Our target is the bacterial hydrogenase maturation factor HypA.

Target sequence: MHEIAIVESIIDIVSAEMKKHNMTKLETIKLRIGEMSNIMLDALVFSFDVLSKETPLEGAKLIIETVLIKFRCKDCKIEFTIKDTFGICPECNGINCEIISGKELEIAELNGS

Starting minibinder: GVTVTIDDDGNFQLRMRRPIPPYPIEGEAEFARIFNQFRAALASGDEELARRLYAIIARLARELIRRVREVRNQ

This is the structural model for those sequences.
């Protein structure tokens, strides 16, 4: 769990983008966070609210888009989700599968003025 | 890259795919533990305990981010 470090990275990246584009007010920050990221979303929001005070990001709202876990079988090449199985190919019953989404941690969008 | 849209009122929309790199810091395990105690106090309706725990985790968060910034600026 790295919610504090994530918030610092967000503040650093977003402050730099705001300065680069001469933005003076930030309304929202949209994040893409994968289901496998092991992030406590409430702790992230709490930490952001506390730590963004006295920064250009103060008052901005985090909007979190959750990215689902998706696998691909390396043998069959099919893609499947945890609705089917967890890491076992539903076609060949093999375990030679890789995660192709669900680990995301990224900034997707900023809105402001 | 970053895609920028500016409307007639001067509002900005920046679209990007900017990874947020992990930065390990000492003490985040303690923050997580105390934050879970805060959750439990809220769920149980223990307002006095929740208020105390809030102050602790807010102070700890500020201390941790200050340390991160000091390391990164060296």
């Amino acid at each position: 769990m790295h919610e504090i470090a994530i918030v610092e990275s967000i503040i650093d990246i977003v402050s730099a983008e705001m300065k680069k584009h001469n933005m003076t007010k930030l309304e929202t920050i949209k994040l893409r966070i994968g289901e496998m990221s092991n992030i406590m979303l409430d702790a992230l929001v709490f930490s952001f609210d506390v730590l963004s005070k006295e920064t250009p990001l103060e008052g901005a709202k985090l909007i979190i888009e959750t990215v689902l876990i998706k696998f691909r079988c390396k043998d069959c090449k099919i893609e499947f989700t945890i609705k089917d199985t967890f890491g076992i190919c539903p076609e060949c019953n093999g375990i030679n599968c890789e995660i192709i989404s669900g680990k995301e941690l990224e900034i997707a969008e900023l809105n402001g003025s | 890259g970053v895609t920028v849209t500016i409307d007639d009122d001067g509002n900005f929309q920046l679209r990007m795919r900017r990874p947020i790199p992990p930065y390990p810091i000492e003490g985040e395990a303690e923050f997580a533990r105390i934050f879970n105690q805060f959750r439990a106090a809220l769920a149980s309706g223990d307002e006095e305990l929740a208020r105390r725990l809030y102050a602790i985790i807010a102070r700890l968060a500020r201390e941790l981010i200050r340390r991160v910034r000091e390391v990164r600026n060296q």

The structures and binding effects I'll describe may be plausible, but all were computed, not measured.

We began with the starting design as the reference and made the binder mutation R39L. Predicted binding went down. R39, in the binder's first helix, had formed a salt bridge with target D42. Leucine has no charge to offer, which may explain the loss, though the variant gave no trustworthy structure to check.

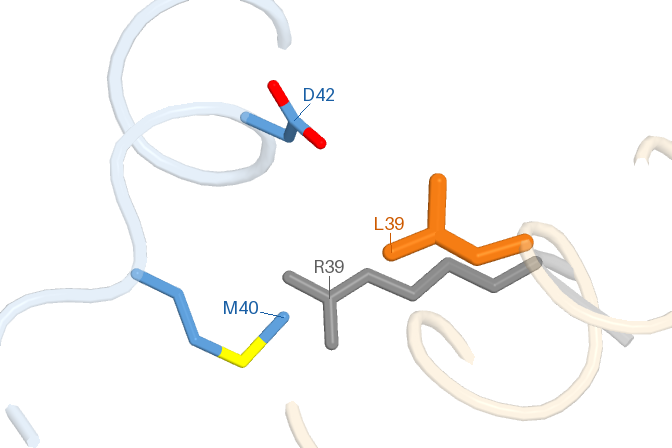
Binder mutation R39L near target M40 and D42, with the old side chain gray, the new one orange and target residues blue. Each close-up shows one of several predicted models, with close polar atoms joined by dashes; the text counts only contacts that most of the models share.

Round two was A32W, and our model suggested that it hindered recognition of HypA. This small first-helix alanine had rested against target M1. The new complex could not be placed reliably, so I can only infer that tryptophan was too bulky there.

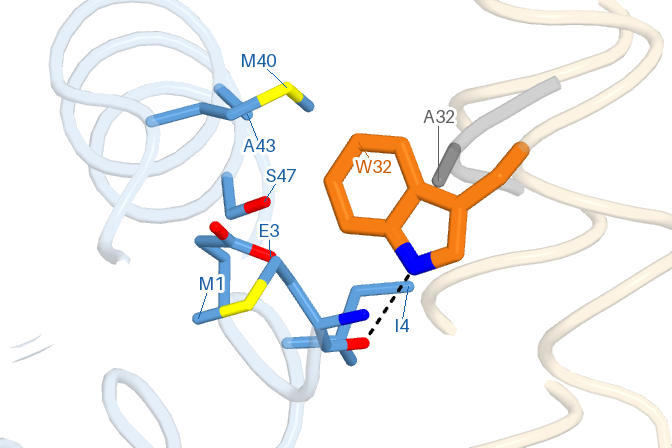
A32W among target M1, E3, I4, M40, A43 and S47.

Next came R18Y+Y54I, predicted to leave the binder holding on far less tightly. Binder loop residue R18 had lain against target I13, paired with E17 and made a backbone hydrogen bond to I107. Y54, in the binder's second helix, had touched target F46. With two mutations and no dependable structure, this round could not divide the blame.

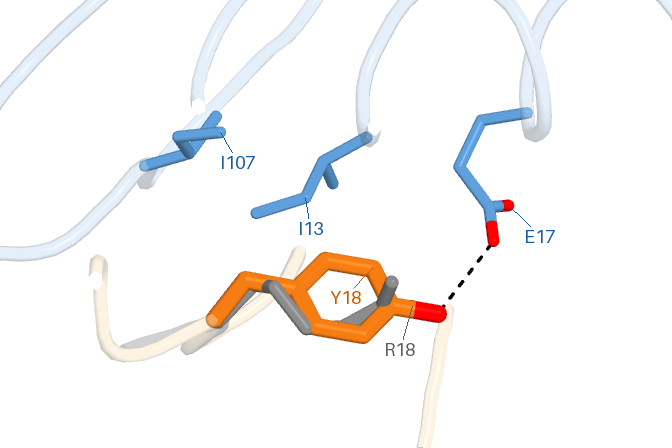
R18Y beside target I13, E17 and I107.

Then we had R18H, and my word for that prediction would be neutral. Histidine kept the contact with target I13 and the backbone bond to I107, but lost the salt bridge to E17. Meanwhile, binder R15 paired with target E109. Either the old bridge mattered little or the new one compensated. The reference stayed.

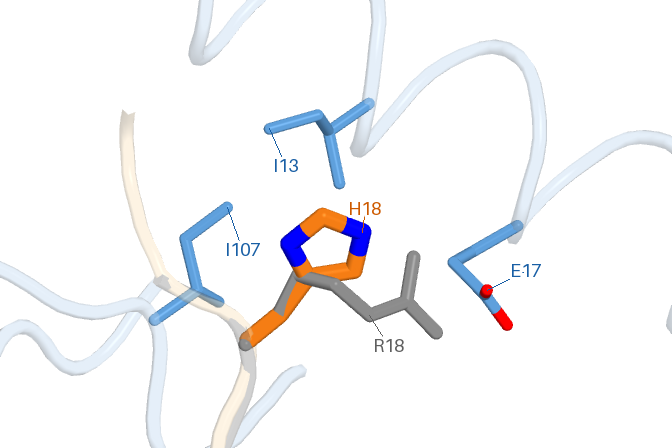
R18H beside target I13, E17 and I107.

With L14M+F35N, computed binding fell. L14, on the binder's second strand, had nestled against target H21, M23 and L110, while first-helix F35 had covered target D42, A43 and F46. Trading an aromatic ring for a small polar amide plausibly cost packing, but the geometry was uncertain and neither mutation was tried alone.

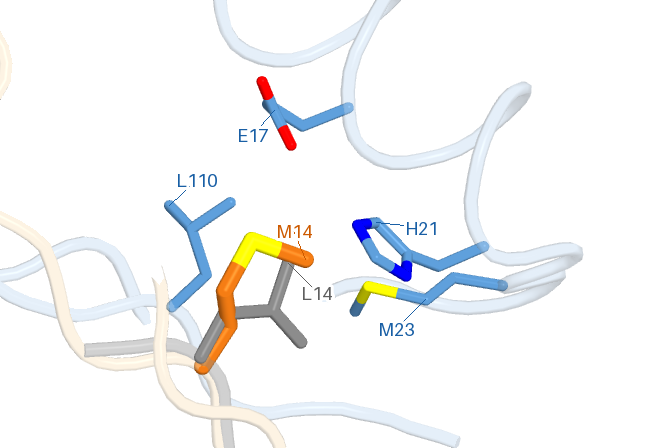
L14M with target E17, H21, M23 and L110.

Round six took Y54I by itself, and the model pointed to poorer recognition. No clear structure emerged, but isoleucine may have fitted target F46 less well than the tyrosine ring did. The drop was smaller than in round three, suggesting that R18Y had added harm to that pair.

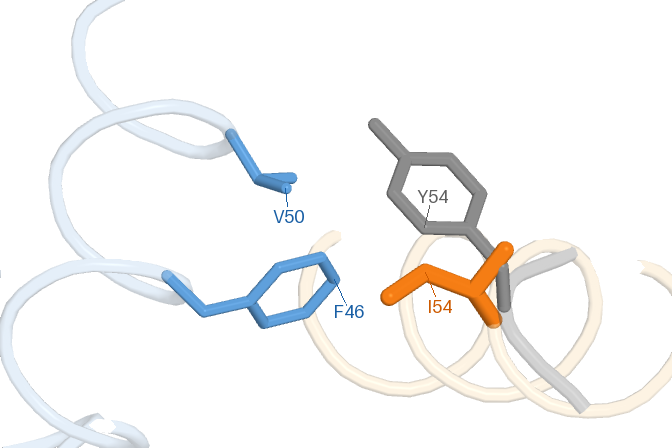
Y54I near target F46 and V50.

R39M, by our prediction, probably loosened the binder's grip. Methionine is long and flexible like arginine, but cannot form a salt bridge with target D42. The bound arrangement was unresolved, yet two uncharged replacements had now fared worse, hinting that the starting design relied on this charge.

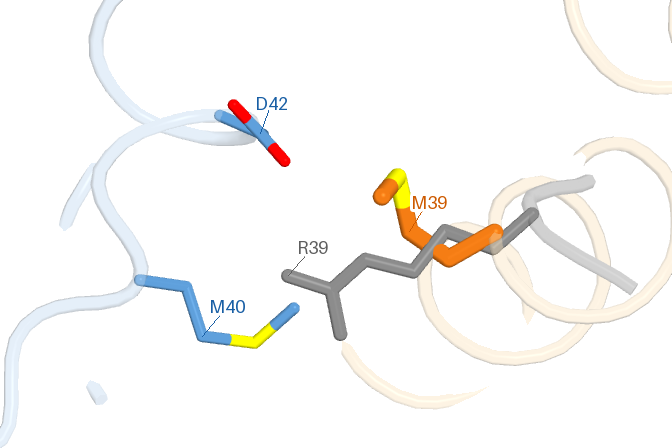
R39M near target M40 and D42.

Round eight was M16F, and the prediction, in a word, was worse. Binder loop residue M16 had lain along target strand residues I107, A108 and L110, with a backbone hydrogen bond to A108. A rigid ring may have suited that surface poorly, although there was no reliable complex to inspect.

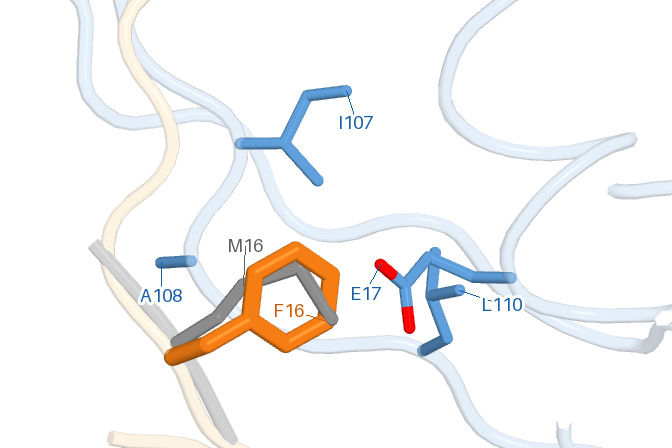
M16F with target E17, I107, A108 and L110.

With M16T+I65W, predicted binding stayed put. Threonine kept the backbone bond to target A108 but packed only against I107. In the binder's second helix, tryptophan preserved isoleucine's contacts with target E8 and L51, reached I11 and hydrogen-bonded to E8. A loss at one site may have cancelled a gain at the other. The starting design remained the reference.

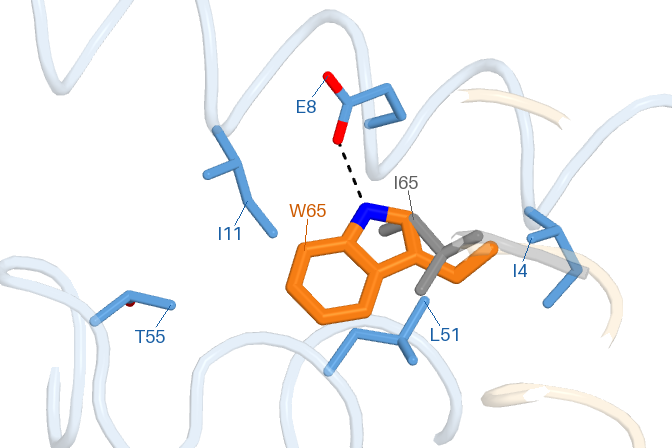
I65W among target I4, E8, I11, L51 and T55.

Our model suggested that the next pair, Q13G+R69L, impaired recognition. Binder strand residue Q13 had touched target E109 and hydrogen-bonded to N111, and second-helix R69 had formed a salt bridge with target E8. Glycine removes the side chain and tends to destabilize strands, while leucine removes the charge. Without a credible structure, either remained a suspect.

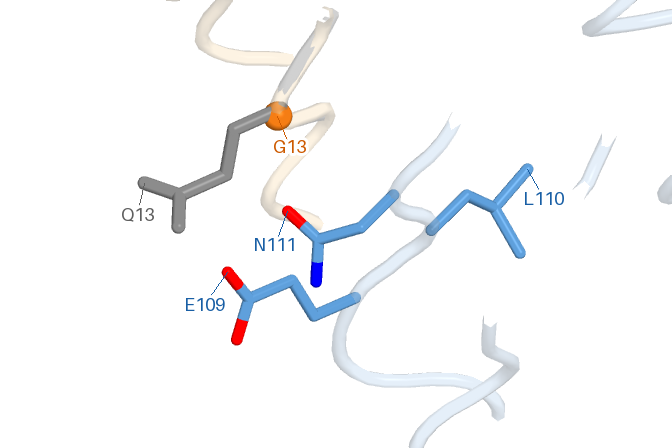
Q13G opposite target E109, L110 and N111.

Round eleven, F38Y+I57V, was predicted to leave the binder holding HypA more tightly, and it became the reference. In the binder's first helix, F38 had made no consistent target contact, whereas tyrosine reached target F46. In the second helix, the smaller valine still touched that same ring. Fuller packing around target F46 may have outweighed hydrogen bonds lost to target N111 and A5, but the credit belonged to the pair.

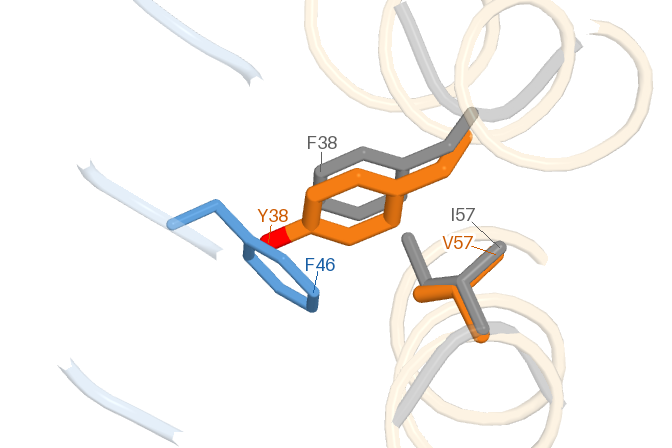
F38Y+I57V around target F46.

On that background came R18A+Y54L, whose computed outcome I'd sum up as worse. Alanine retained the backbone bond to target I107 but gave up both I13 and E17, whereas the tolerated histidine had kept I13. Leucine still met target F46, though binder Y38 no longer did. Thinner packing at either site could have been responsible.

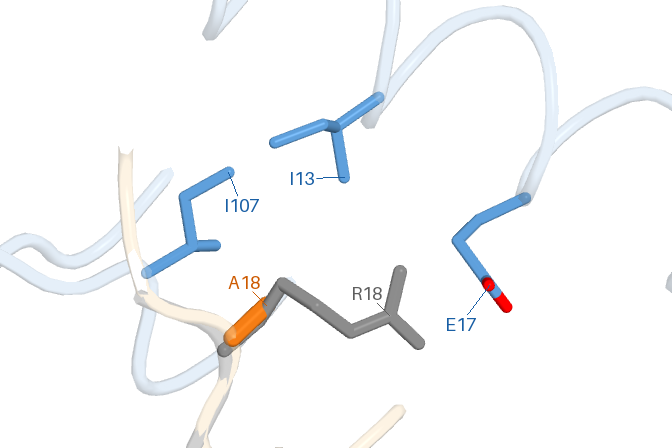
R18A beside target I13, E17 and I107.

What happened with A61S was that predicted binding dropped sharply. This second-helix alanine had sat against target L51. Serine adds only a hydroxyl, but burying one without a hydrogen-bond partner is costly. That is my inference, since the model did not settle on a bound structure.

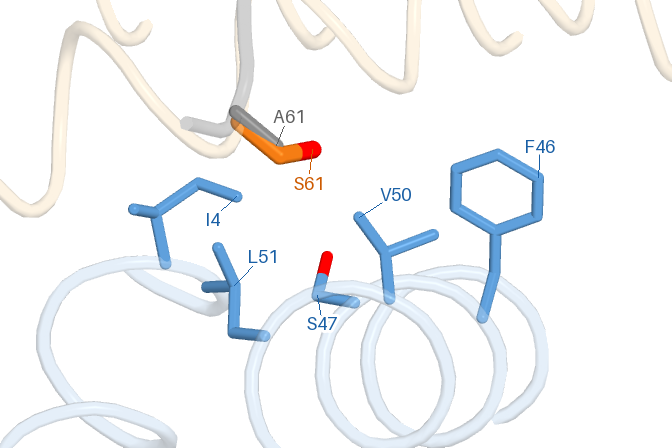
A61S among target I4, F46, S47, V50 and L51.

Round fourteen was F12I+P22V, which the model suggested greatly enhanced recognition, and both mutations joined the reference. On the binder's strand, isoleucine kept phenylalanine's contacts with target M23 and S113 and its backbone bond to G112. In the loop, valine touched target H2, as proline had.

The gains appeared nearby. Binder Q13 regained its hydrogen bond to target N111, and binder P21 and P24 settled against target S9 and H2, respectively. Perhaps strand and loop seated better, but the contacts did not fully explain so large an effect or tell us which mutation drove it.

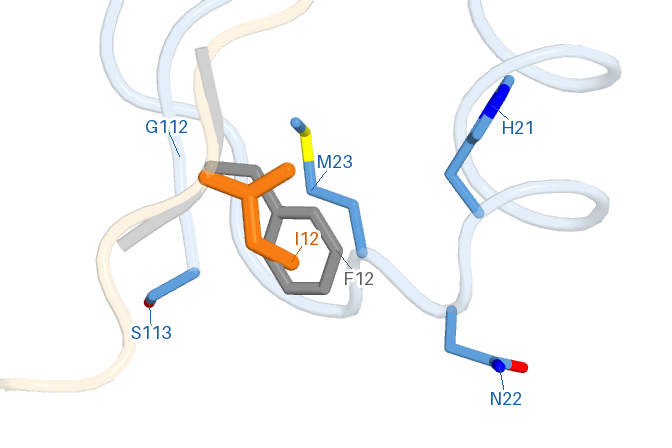
F12I with target H21, N22, M23, G112 and S113.

I25N+R39M left the binder holding on about as tightly in the prediction, so the reference stood. Asparagine in the binder's loop only grazed target I4 and A5, where isoleucine had packed, and methionine gave up the salt bridge to target D42. Remember that R39M alone had hurt the starting design. New contacts, from binder F35 to target M40 and binder A61 to target L51, may have compensated here.

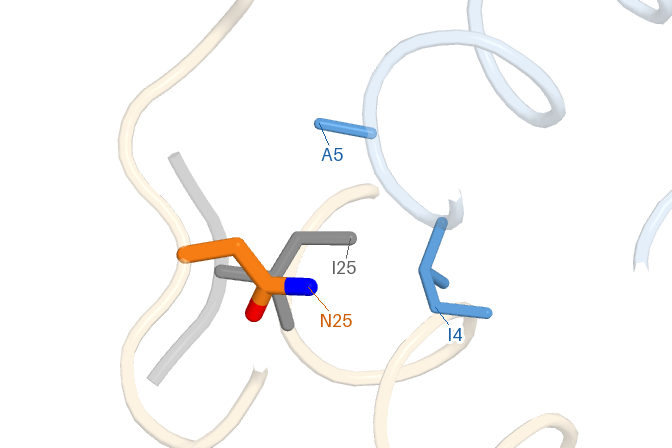
I25N near target I4 and A5.

Next was I65A, and in a word, the prediction was better. It became the reference. Alanine kept the contact with target L51 while giving up I4 and E8, and binder V68, a turn along the helix, came against target A5 and E8. The smaller side chain may have let the helix seat more comfortably. Still, tryptophan had been tolerated here alongside M16T, so bulk was evidently not forbidden.

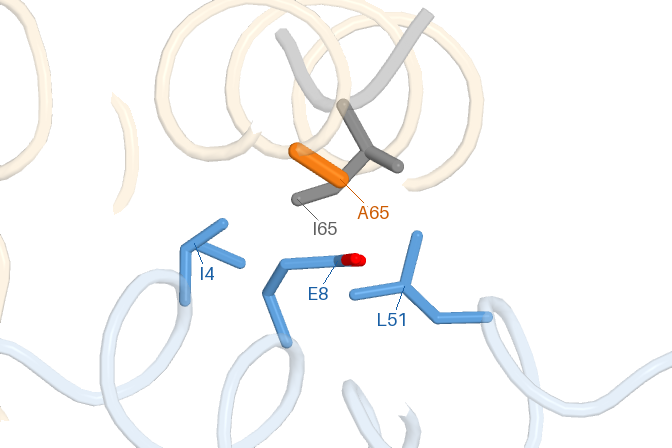
I65A with target I4, E8 and L51.

With M16L+R69H, modelled binding declined. Leucine held the backbone bond to target A108, but its packing shifted from L110 to E109. Histidine scarcely reached target E8, where arginine had made a salt bridge. Both pairs that removed binder R69 had now lost ground, which implicated that bridge without isolating it.

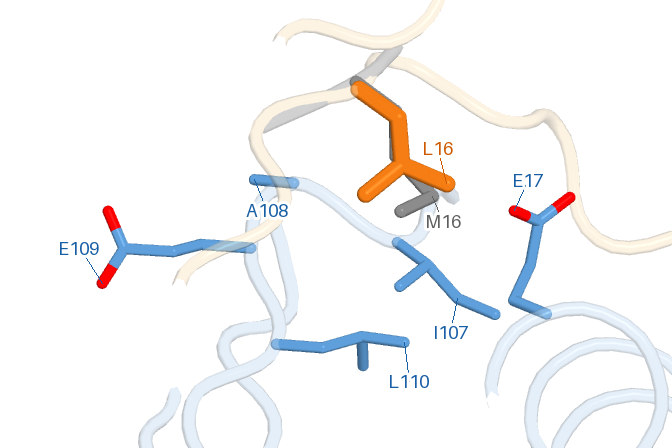
M16L with target E17, I107, A108, E109 and L110.

For Y54V+R62M, our model suggested little effect on recognition, and the reference was kept. Valine still touched target F46 but lost tyrosine's contact with V50 and hydrogen bond to K53. Methionine, also in the binder's second helix, lay against target V50 as arginine had. Binder F31 and Y38 lost touch with target F46, while binder E28 gained a hydrogen bond to target H2. The contacts did not explain why these losses cost so little.

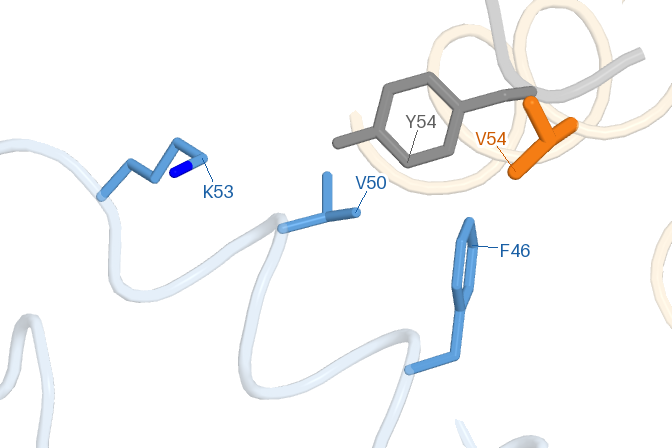
Y54V near target F46, V50 and K53.

The best design overall was therefore the one from round sixteen, F12I+P22V+F38Y+I57V+I65A. It ranked far above the start in predicted binding, with a confidently modelled interface.

Final sequence: GVTVTIDDDGNIQLRMRRPIPVYPIEGEAEFARIFNQYRAALASGDEELARRLYAIVARLARELARRVREVRNQ

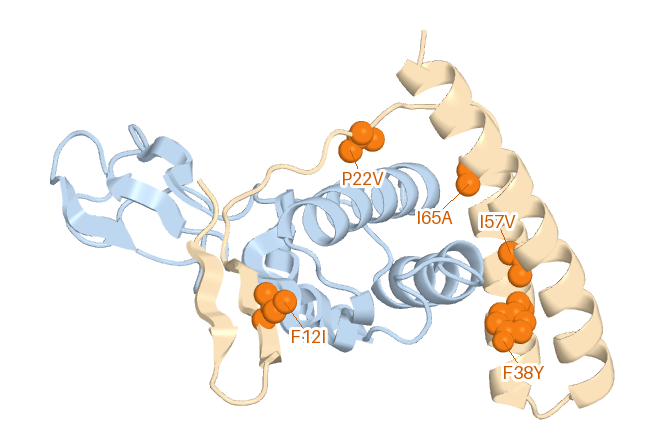
The final complex, with HypA pale blue, the binder pale orange and side chains that differ from the start as orange spheres.

So what does HypA want from a binder? The predictions favored a strand and loop running along target L105 to G112, held by backbone hydrogen bonds from binder positions 12, 14, 16, 18 and 20. The best design put nonpolar side chains on that stretch, namely I12, L14, M16 and I20, with valine nearby at 22. At position 18, arginine or histidine served, each reaching target I13.

On the helices, they favored hydrophobic cover for target I4, F46, V50 and L51. Binder aromatics F31, F35, Y38 and Y54 joined V57 around target F46, and alanine was preferred at binder positions 32, 61 and 65. Polar contacts completed the interface, with binder E28 bonding to the backbone near the target's N terminus, and binder arginines 17, 39, 69 and 72 meeting acidic target residues.

The predictions argued against tryptophan at binder position 32, phenylalanine at 16, isoleucine at 54, probably tyrosine at 18, and especially serine at 61. They also favored keeping the positive charges facing target E8 and D42, although the evidence for the first came only from paired mutations, and the need for the second varied with the rest of the design.